# Fitting a minibinder to the acetolactate synthase small subunit

This site on the small subunit of bacterial acetolactate synthase poses a mixed chemical problem. Its strands present both polar backbone groups and hydrophobic side chains, while an adjoining helix carries arginines. A binder has to cover the greasy surface without leaving buried polar groups unpaired.

Target sequence: MQHTLIALVENKPGVLNRVASLFRRRNFNIESLNVGHTDRKDISRMTIVINSDEVDARKVEANLYKLVNVIDVQDVSTQPAVIRDLALIKVKAALDQRAEIANLASIFRGRIVDVAADSVIVEITGTEDKIESLIELLRPFGILEMVRTGQVAMLRGGYEPVRHTPGAGSNGHHPEEVLEFD

The starting binder, 72 residues in three helices: GLSFAERFPLMDQYFKNFAAYGKLHAEARRKGPEASDEERRAVLRAQAYANAALQKAFKTGELDKYEKAMEQ

A model of the two together, with the target as the first chain:
């Protein structure tokens, strides 16, 4: 079963790699890992996607809260969420292939962001399925290099996050958000 | 002995790219609506390289070796 967790953590590289290491030590297979800054200077957001039939989001959440620098954890695995990723794909492109590659990118609403003598770079954002579909169509040309940001997830409006924290927010370090927890 | 980059090449890539991402993100945030599309894409590219390095360090076991070394 795929589990999607969102963790708010202190914006320090050592904290972020400790979170990732926790998942490895517990034998969780991380399918996607995204770390980004938030609008708060000292807080980063991690989106962690795990694929395991034995994973219990409550156990994972409890282990995350044992790390002193973890502020909040949300489990959106079974909730309506917006999930997006970005990929940069460097594709081998002979001169006569550039138009075909550009047309494929356009169909997926991707963009050509670099053109060189024998390659192009395609930028695409979207769902996992959309990105994988474009990758498979580009593969016959030859993929020279690819990088992804990892999936970012956000609970859709009108839904409440799943929390396993006591209502007083005993492990939360966002006082106002803690006051909203039950 | 071996340098940090020689012992932990993926973690070194992660820390360097995450620092670059932080700098680019702060610059784009300071400009707000006036940040160019190129500047915004540079932020996303740096983030992508940082996240990819960290995920690869996780998958290869380098992250675990790094964490054990830092606990000493």
């Amino acid at each position: 079963m795929q589990h999607t967790l969102i963790a708010l953590v202190e914006n320090k590289p050592g904290v972020l790699n400790r979170v990732a290491s926790l998942f490895r030590r517990r034998n969780f297979n991380i399918e996607s890992l995204n770390v980004g800054h938030t609008d708060r200077k000292d807080i980063s957001r991690m989106t962690i996607v795990i694929n395991s039939d034995e994973v219990d989001a409550r156990k994972v959440e409890a282990n995350l809260y044992k790390l002193v620098n973890v502020i909040d954890v949300q489990d959106v695995s079974t909730q309506p969420a917006v999930i997006r990723d970005l990929a940069l794909i460097k594709v081998k492109a002979a001169l006569d292939q550039r138009a075909e590659i550009a047309n494929l990118a356009s169909i997926f609403r991707g963009r050509i962001v670099d053109v060189a003598a024998d390659s192009v770079i395609v930028e695409i954002t979207g769902t996992e399925d959309k990105i994988e579909s474009l990758i498979e169509l580009l593969r016959p040309f030859g993929i020279l290099e690819m990088v992804r940001t990892g999936q970012v997830a956000m609970l859709r409006g009108g839904y409440e996050p799943v929390r396993h924290t006591p209502g007083a927010g005993s492990n939360g370090h966002h006082p106002e958000e803690v006051l909203e927890f039950d | 002995g071996l340098s940090f980059a020689e012992r932990f090449p993926l973690m070194d890539q992660y820390f360097k790219n995450f620092a670059a991402y932080g700098k680019l993100h702060a610059e784009a945030r300071r400009k707000g609506p006036e940040a160019s599309d190129e500047e915004r894409r540079a932020v996303l590219r740096a983030q992508a390289y940082a996240n990819a390095a960290l995920q690869k360090a996780f998958k290869t076991g380098e992250l675990d070796k790094y964490e054990k070394a830092m606990e000493q």

All structures here are models, and every statement about binding is a prediction from the modelled interface, not a measurement. Each round edits the running best binder, and edits carry forward only where stated.

## 1. F15L

Phe15, in binder helix 1, rests against target Pro13. Changing it to leucine is predicted to be harmless, and the start remains the running best. Leucine reaches the same proline, so this contact probably needs no aromatic ring.

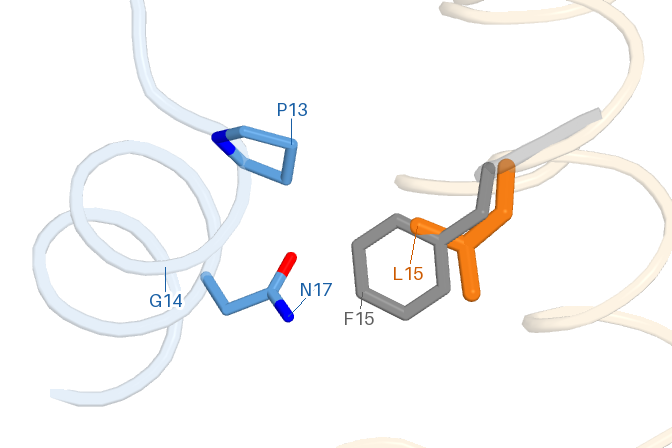
F15L beside target Pro13 and Asn17, with the old side chain gray, the new one orange and target residues blue. The close-ups each come from a single predicted structure, whose polar contacts are dashed; the description keeps to bonds found in a majority of the models.

## 2. Q47M/D64L

Gln47 in binder helix 2 hydrogen-bonds to the backbone of target Val35, and Asp64 in helix 3 forms a salt bridge with target Arg24. With both made hydrophobic, computed binding goes down. The variant cannot be placed reliably. Neither replacement can supply the original polar interaction, but their separate costs are unknown.

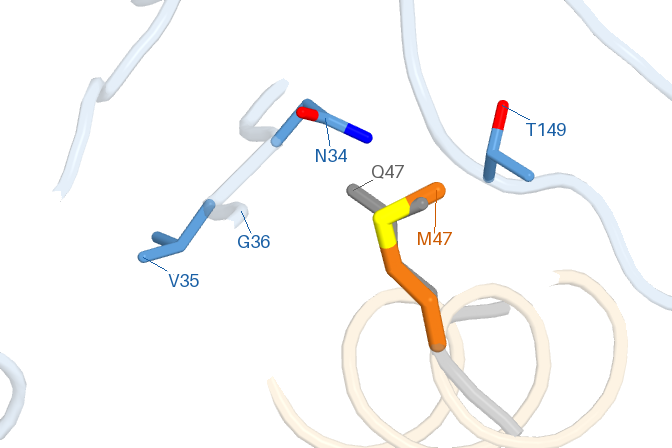
Q47M with target Asn34, Val35 and Thr149.

## 3. R29E/E67L

Binder Arg29, in helix 1, grazes target Thr38 and Asp39. Glu67, in binder helix 3, hydrogen-bonds to target Asn17 and the Arg18 backbone, and touches Ser21. The predicted effect of the pair is strongly negative, and no dependable bound structure emerges. Lost hydrogen bonds at 67 or a new negative charge near target Asp39 could be responsible.

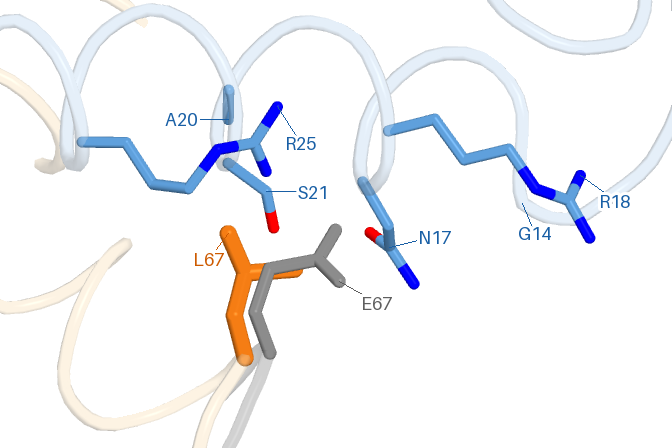
E67L with target Asn17, Arg18 and Ser21.

## 4. N51W

Asn51, in binder helix 2, lies against target Asn34 and Val35 and hydrogen-bonds to the backbones of Val35 and Thr149. Tryptophan is predicted to be very harmful, leaving the binding mode uncertain. Its bulky ring probably cannot fit where a small amide links two target segments.

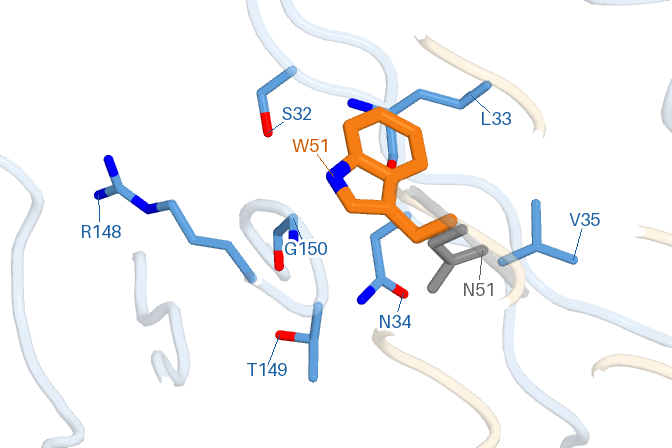
N51W laid onto the earlier design's pose, with target Asn34, Val35 and Thr149.

## 5. Q55N/F58L

Both edits shrink side chains in binder helix 2. Gln55 hydrogen-bonds to the backbone of target Glu31, while Phe58 contacts target Phe23, Arg24 and Ile30. Computed binding goes up sharply, making this the running best.

Asn55 now bonds to the backbone of target Leu33, and Leu58 meets target Ile30 and Ser32. Binder Lys59 takes over the Glu31 bond, while helix 1 gives up some packing. The smaller residues may seat helix 2 better along the strand, though neither can be credited alone.

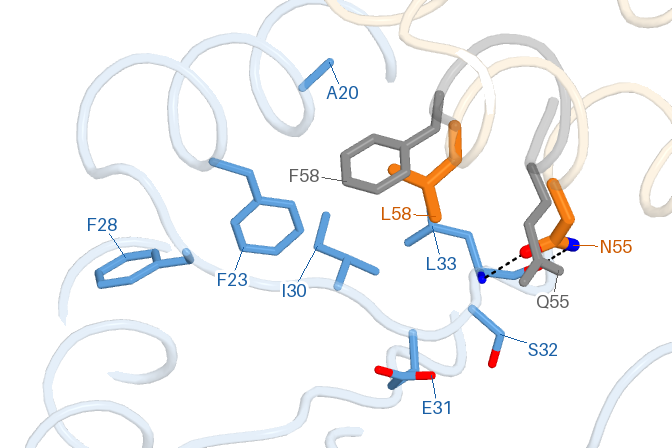
Q55N/F58L with target Phe23, Ile30, Glu31, Ser32 and Leu33.

## 6. R29W

In the running best, binder Arg29 touches target loop residue Asp39 and hydrogen-bonds to its backbone. Tryptophan has a negative predicted effect. It still touches Asp39, but that bond disappears, as does the one from binder Lys59 to target Glu31. Packing alone seems a poor substitute.

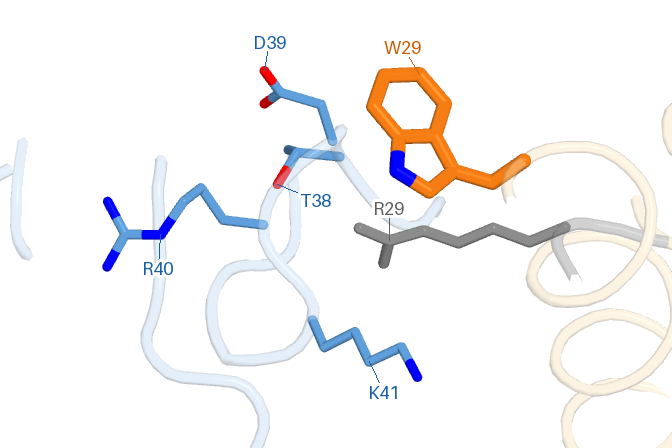
R29W beside target residues Thr38 to Lys41.

## 7. A52H

Ala52, in binder helix 2, has no consistent target contact. With histidine, computed binding stays about level, and the edit is not kept. The ring reaches target Val147 and binder Asn55 gains packing against target Leu33, apparently with little net benefit.

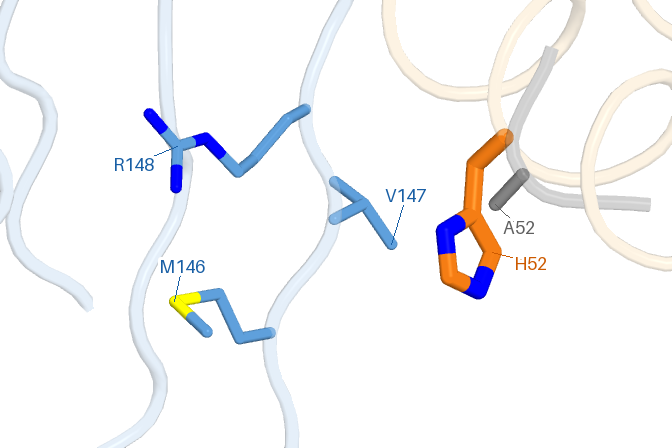
A52H with target Met146, Val147 and Arg148.

## 8. A48H/E67L

Ala48, in binder helix 2, sits against target Thr149. Binder Glu67 now contacts target Asn17 and Ala20, hydrogen-bonds to Ser21 and pairs with Arg24. Together the edits are predicted to be very harmful, and the model gives no trustworthy complex. Histidine may crowd Thr149, and leucine cannot make polar bonds. E67L also appears in round 3, but is not isolated in either.

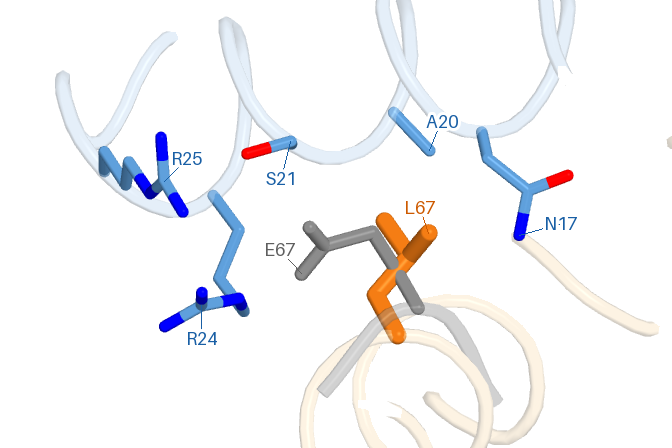
E67L laid onto the earlier design's pose, with target Asn17, Ser21 and Arg24.

## 9. D37E

Asp37, in binder helix 2, makes no lasting contact with the target. When it is lengthened by one carbon, computed binding goes down steeply. Yet Glu37 gains a salt bridge to target Arg111, and binder Arg41 gains one to target Glu123. These contacts do not explain the result.

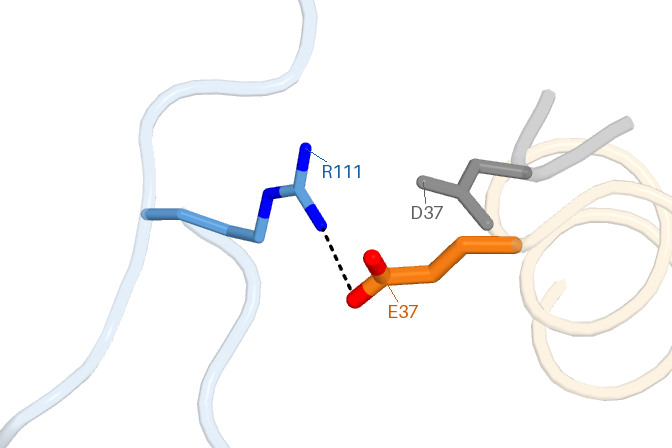
D37E with target Arg111.

## 10. E67T

Binder Glu67, with its hydrogen bond to target Ser21 and salt bridge to Arg24, becomes threonine. The edit is predicted to be helpful and joins the running best. Thr67 nestles against target Ala20 and Ser21 and hydrogen-bonds to Arg24. A compact polar group may suit this helix face better than a long charged one.

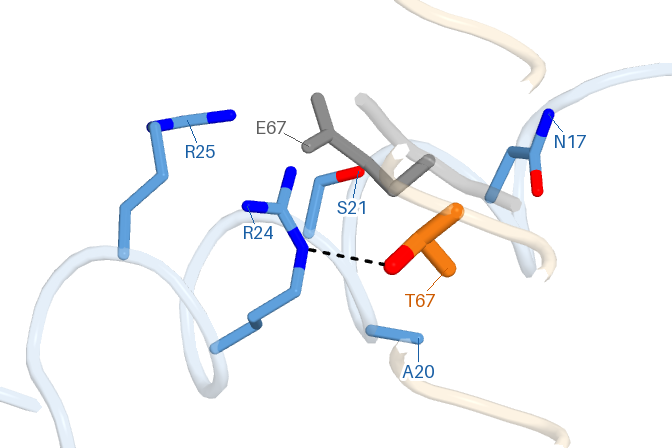
E67T with target Ala20, Ser21 and Arg24.

## 11. A52H

With Thr67 in place, binder Ala52 touches target Val147. The predicted effect of histidine here is positive, and it is kept. His52 retains that contact and hydrogen-bonds to the backbone of target Arg148, while binder Asn51 adds a bond to target Thr149. These gains, absent in round 7, may explain the difference, though how distant Thr67 would enable them is unclear.

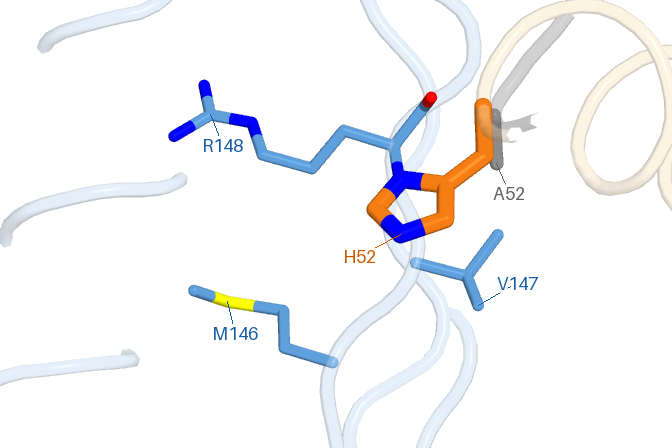
A52H beside target Met146, Val147 and Arg148.

## 12. F18A

Phe18, in binder helix 1, covers target Val35 and His37. Trimming it to alanine is predicted to be harmful. Ala18 makes no steady contact, and binder Arg45, Gln47 and Ala48 each lose an interaction, suggesting that the ring also helps position helix 2.

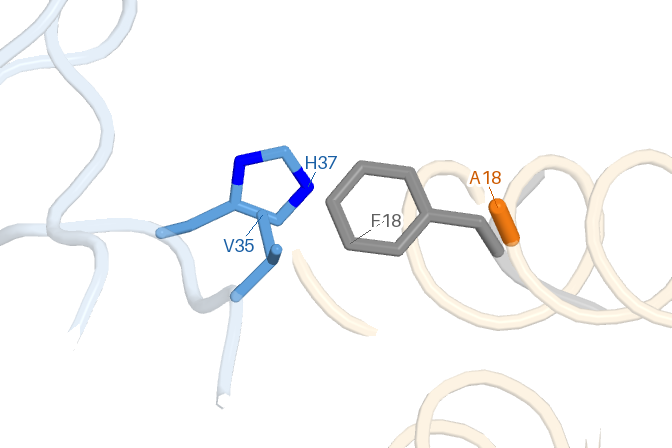
F18A with target Val35 and His37.

## 13. F18D

The same binder ring over target Val35 and His37 is replaced by aspartate. Computed binding goes down by a large margin. Asp18 does not engage the target, and binder Gln47, Ala48 and Asn51 lose contacts. A charge near hydrophobic Val35 probably compounds the loss of packing.

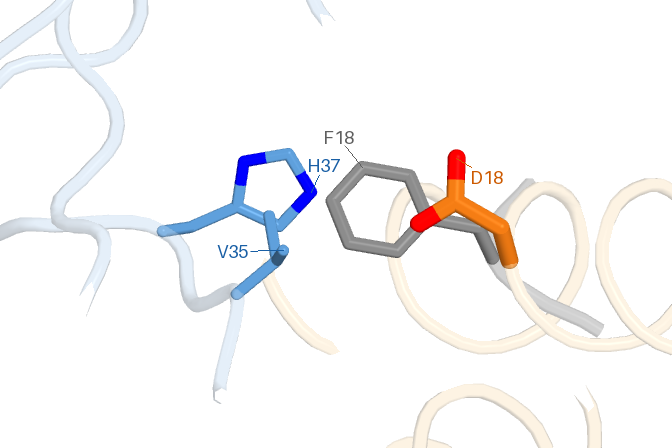
F18D with target Val35 and His37.

## 14. Y14F/H52S

Tyr14, in binder helix 1, leans on target Leu16, while binder His52 engages target Val147 and the Arg148 backbone. The pair's predicted effect is negative. Both replacements keep their packing partners, but hydrogen bonds to target Arg148, Thr149 and Asn17 are lost. Serine may be too short to reach the strand backbone, although the missing tyrosine hydroxyl could also matter.

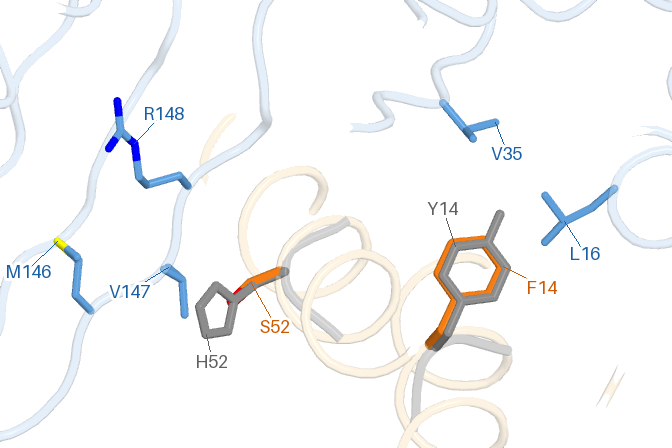
Y14F/H52S with target Leu16, Val147 and Arg148.

## 15. R45H

Arg45, in binder helix 2, contacts target Leu88 and forms a salt bridge with Glu123. With histidine, computed binding goes up, and the edit is kept. His45 still touches both, hydrogen-bonds to Glu123 and also reaches target Val113. Broader hydrophobic contact may outweigh losing the salt bridge and hydrogen bonds elsewhere.

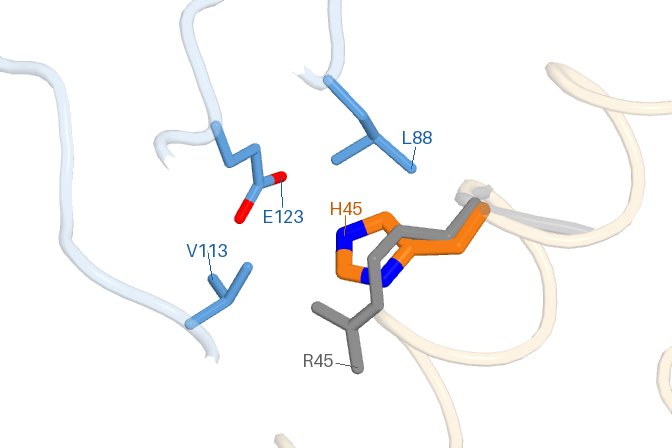
R45H with target Leu88, Val113 and Glu123.

## What the target wants

The overall best design carries R45H/H52 in helix 2 among its edits, which in full are R45H/A52H/Q55N/F58L/E67T, and is predicted to bind far better than the start.

Final sequence: GLSFAERFPLMDQYFKNFAAYGKLHAEARRKGPEASDEERRAVLHAQAYANHALNKALKTGELDKYTKAMEQ

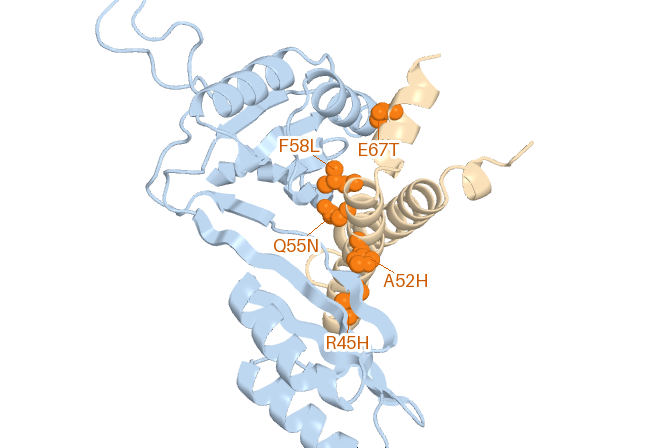
The final complex, with the target pale blue, the binder pale orange and side chains that differ from the start as orange spheres.

The predictions favor a binder whose helix 2 hydrogen-bonds to the target's backbone through Gln47, Asn51, Asn55 and, depending on the surrounding design, His52. They favor Asn55 and Leu58 as a pair, and histidine at 45, which combines packing with a polar bond. On the flanks, they prefer a hydrophobic ring at binder position 18, arginine over tryptophan at 29, and a short polar residue at 67.

They disfavor bulk at binder position 51, a small or acidic residue at 18, and glutamate at 37. Hydrophobic replacements at 47, 64 and 67, and a larger residue at 48, also look unfavorable, though that evidence comes only from paired edits.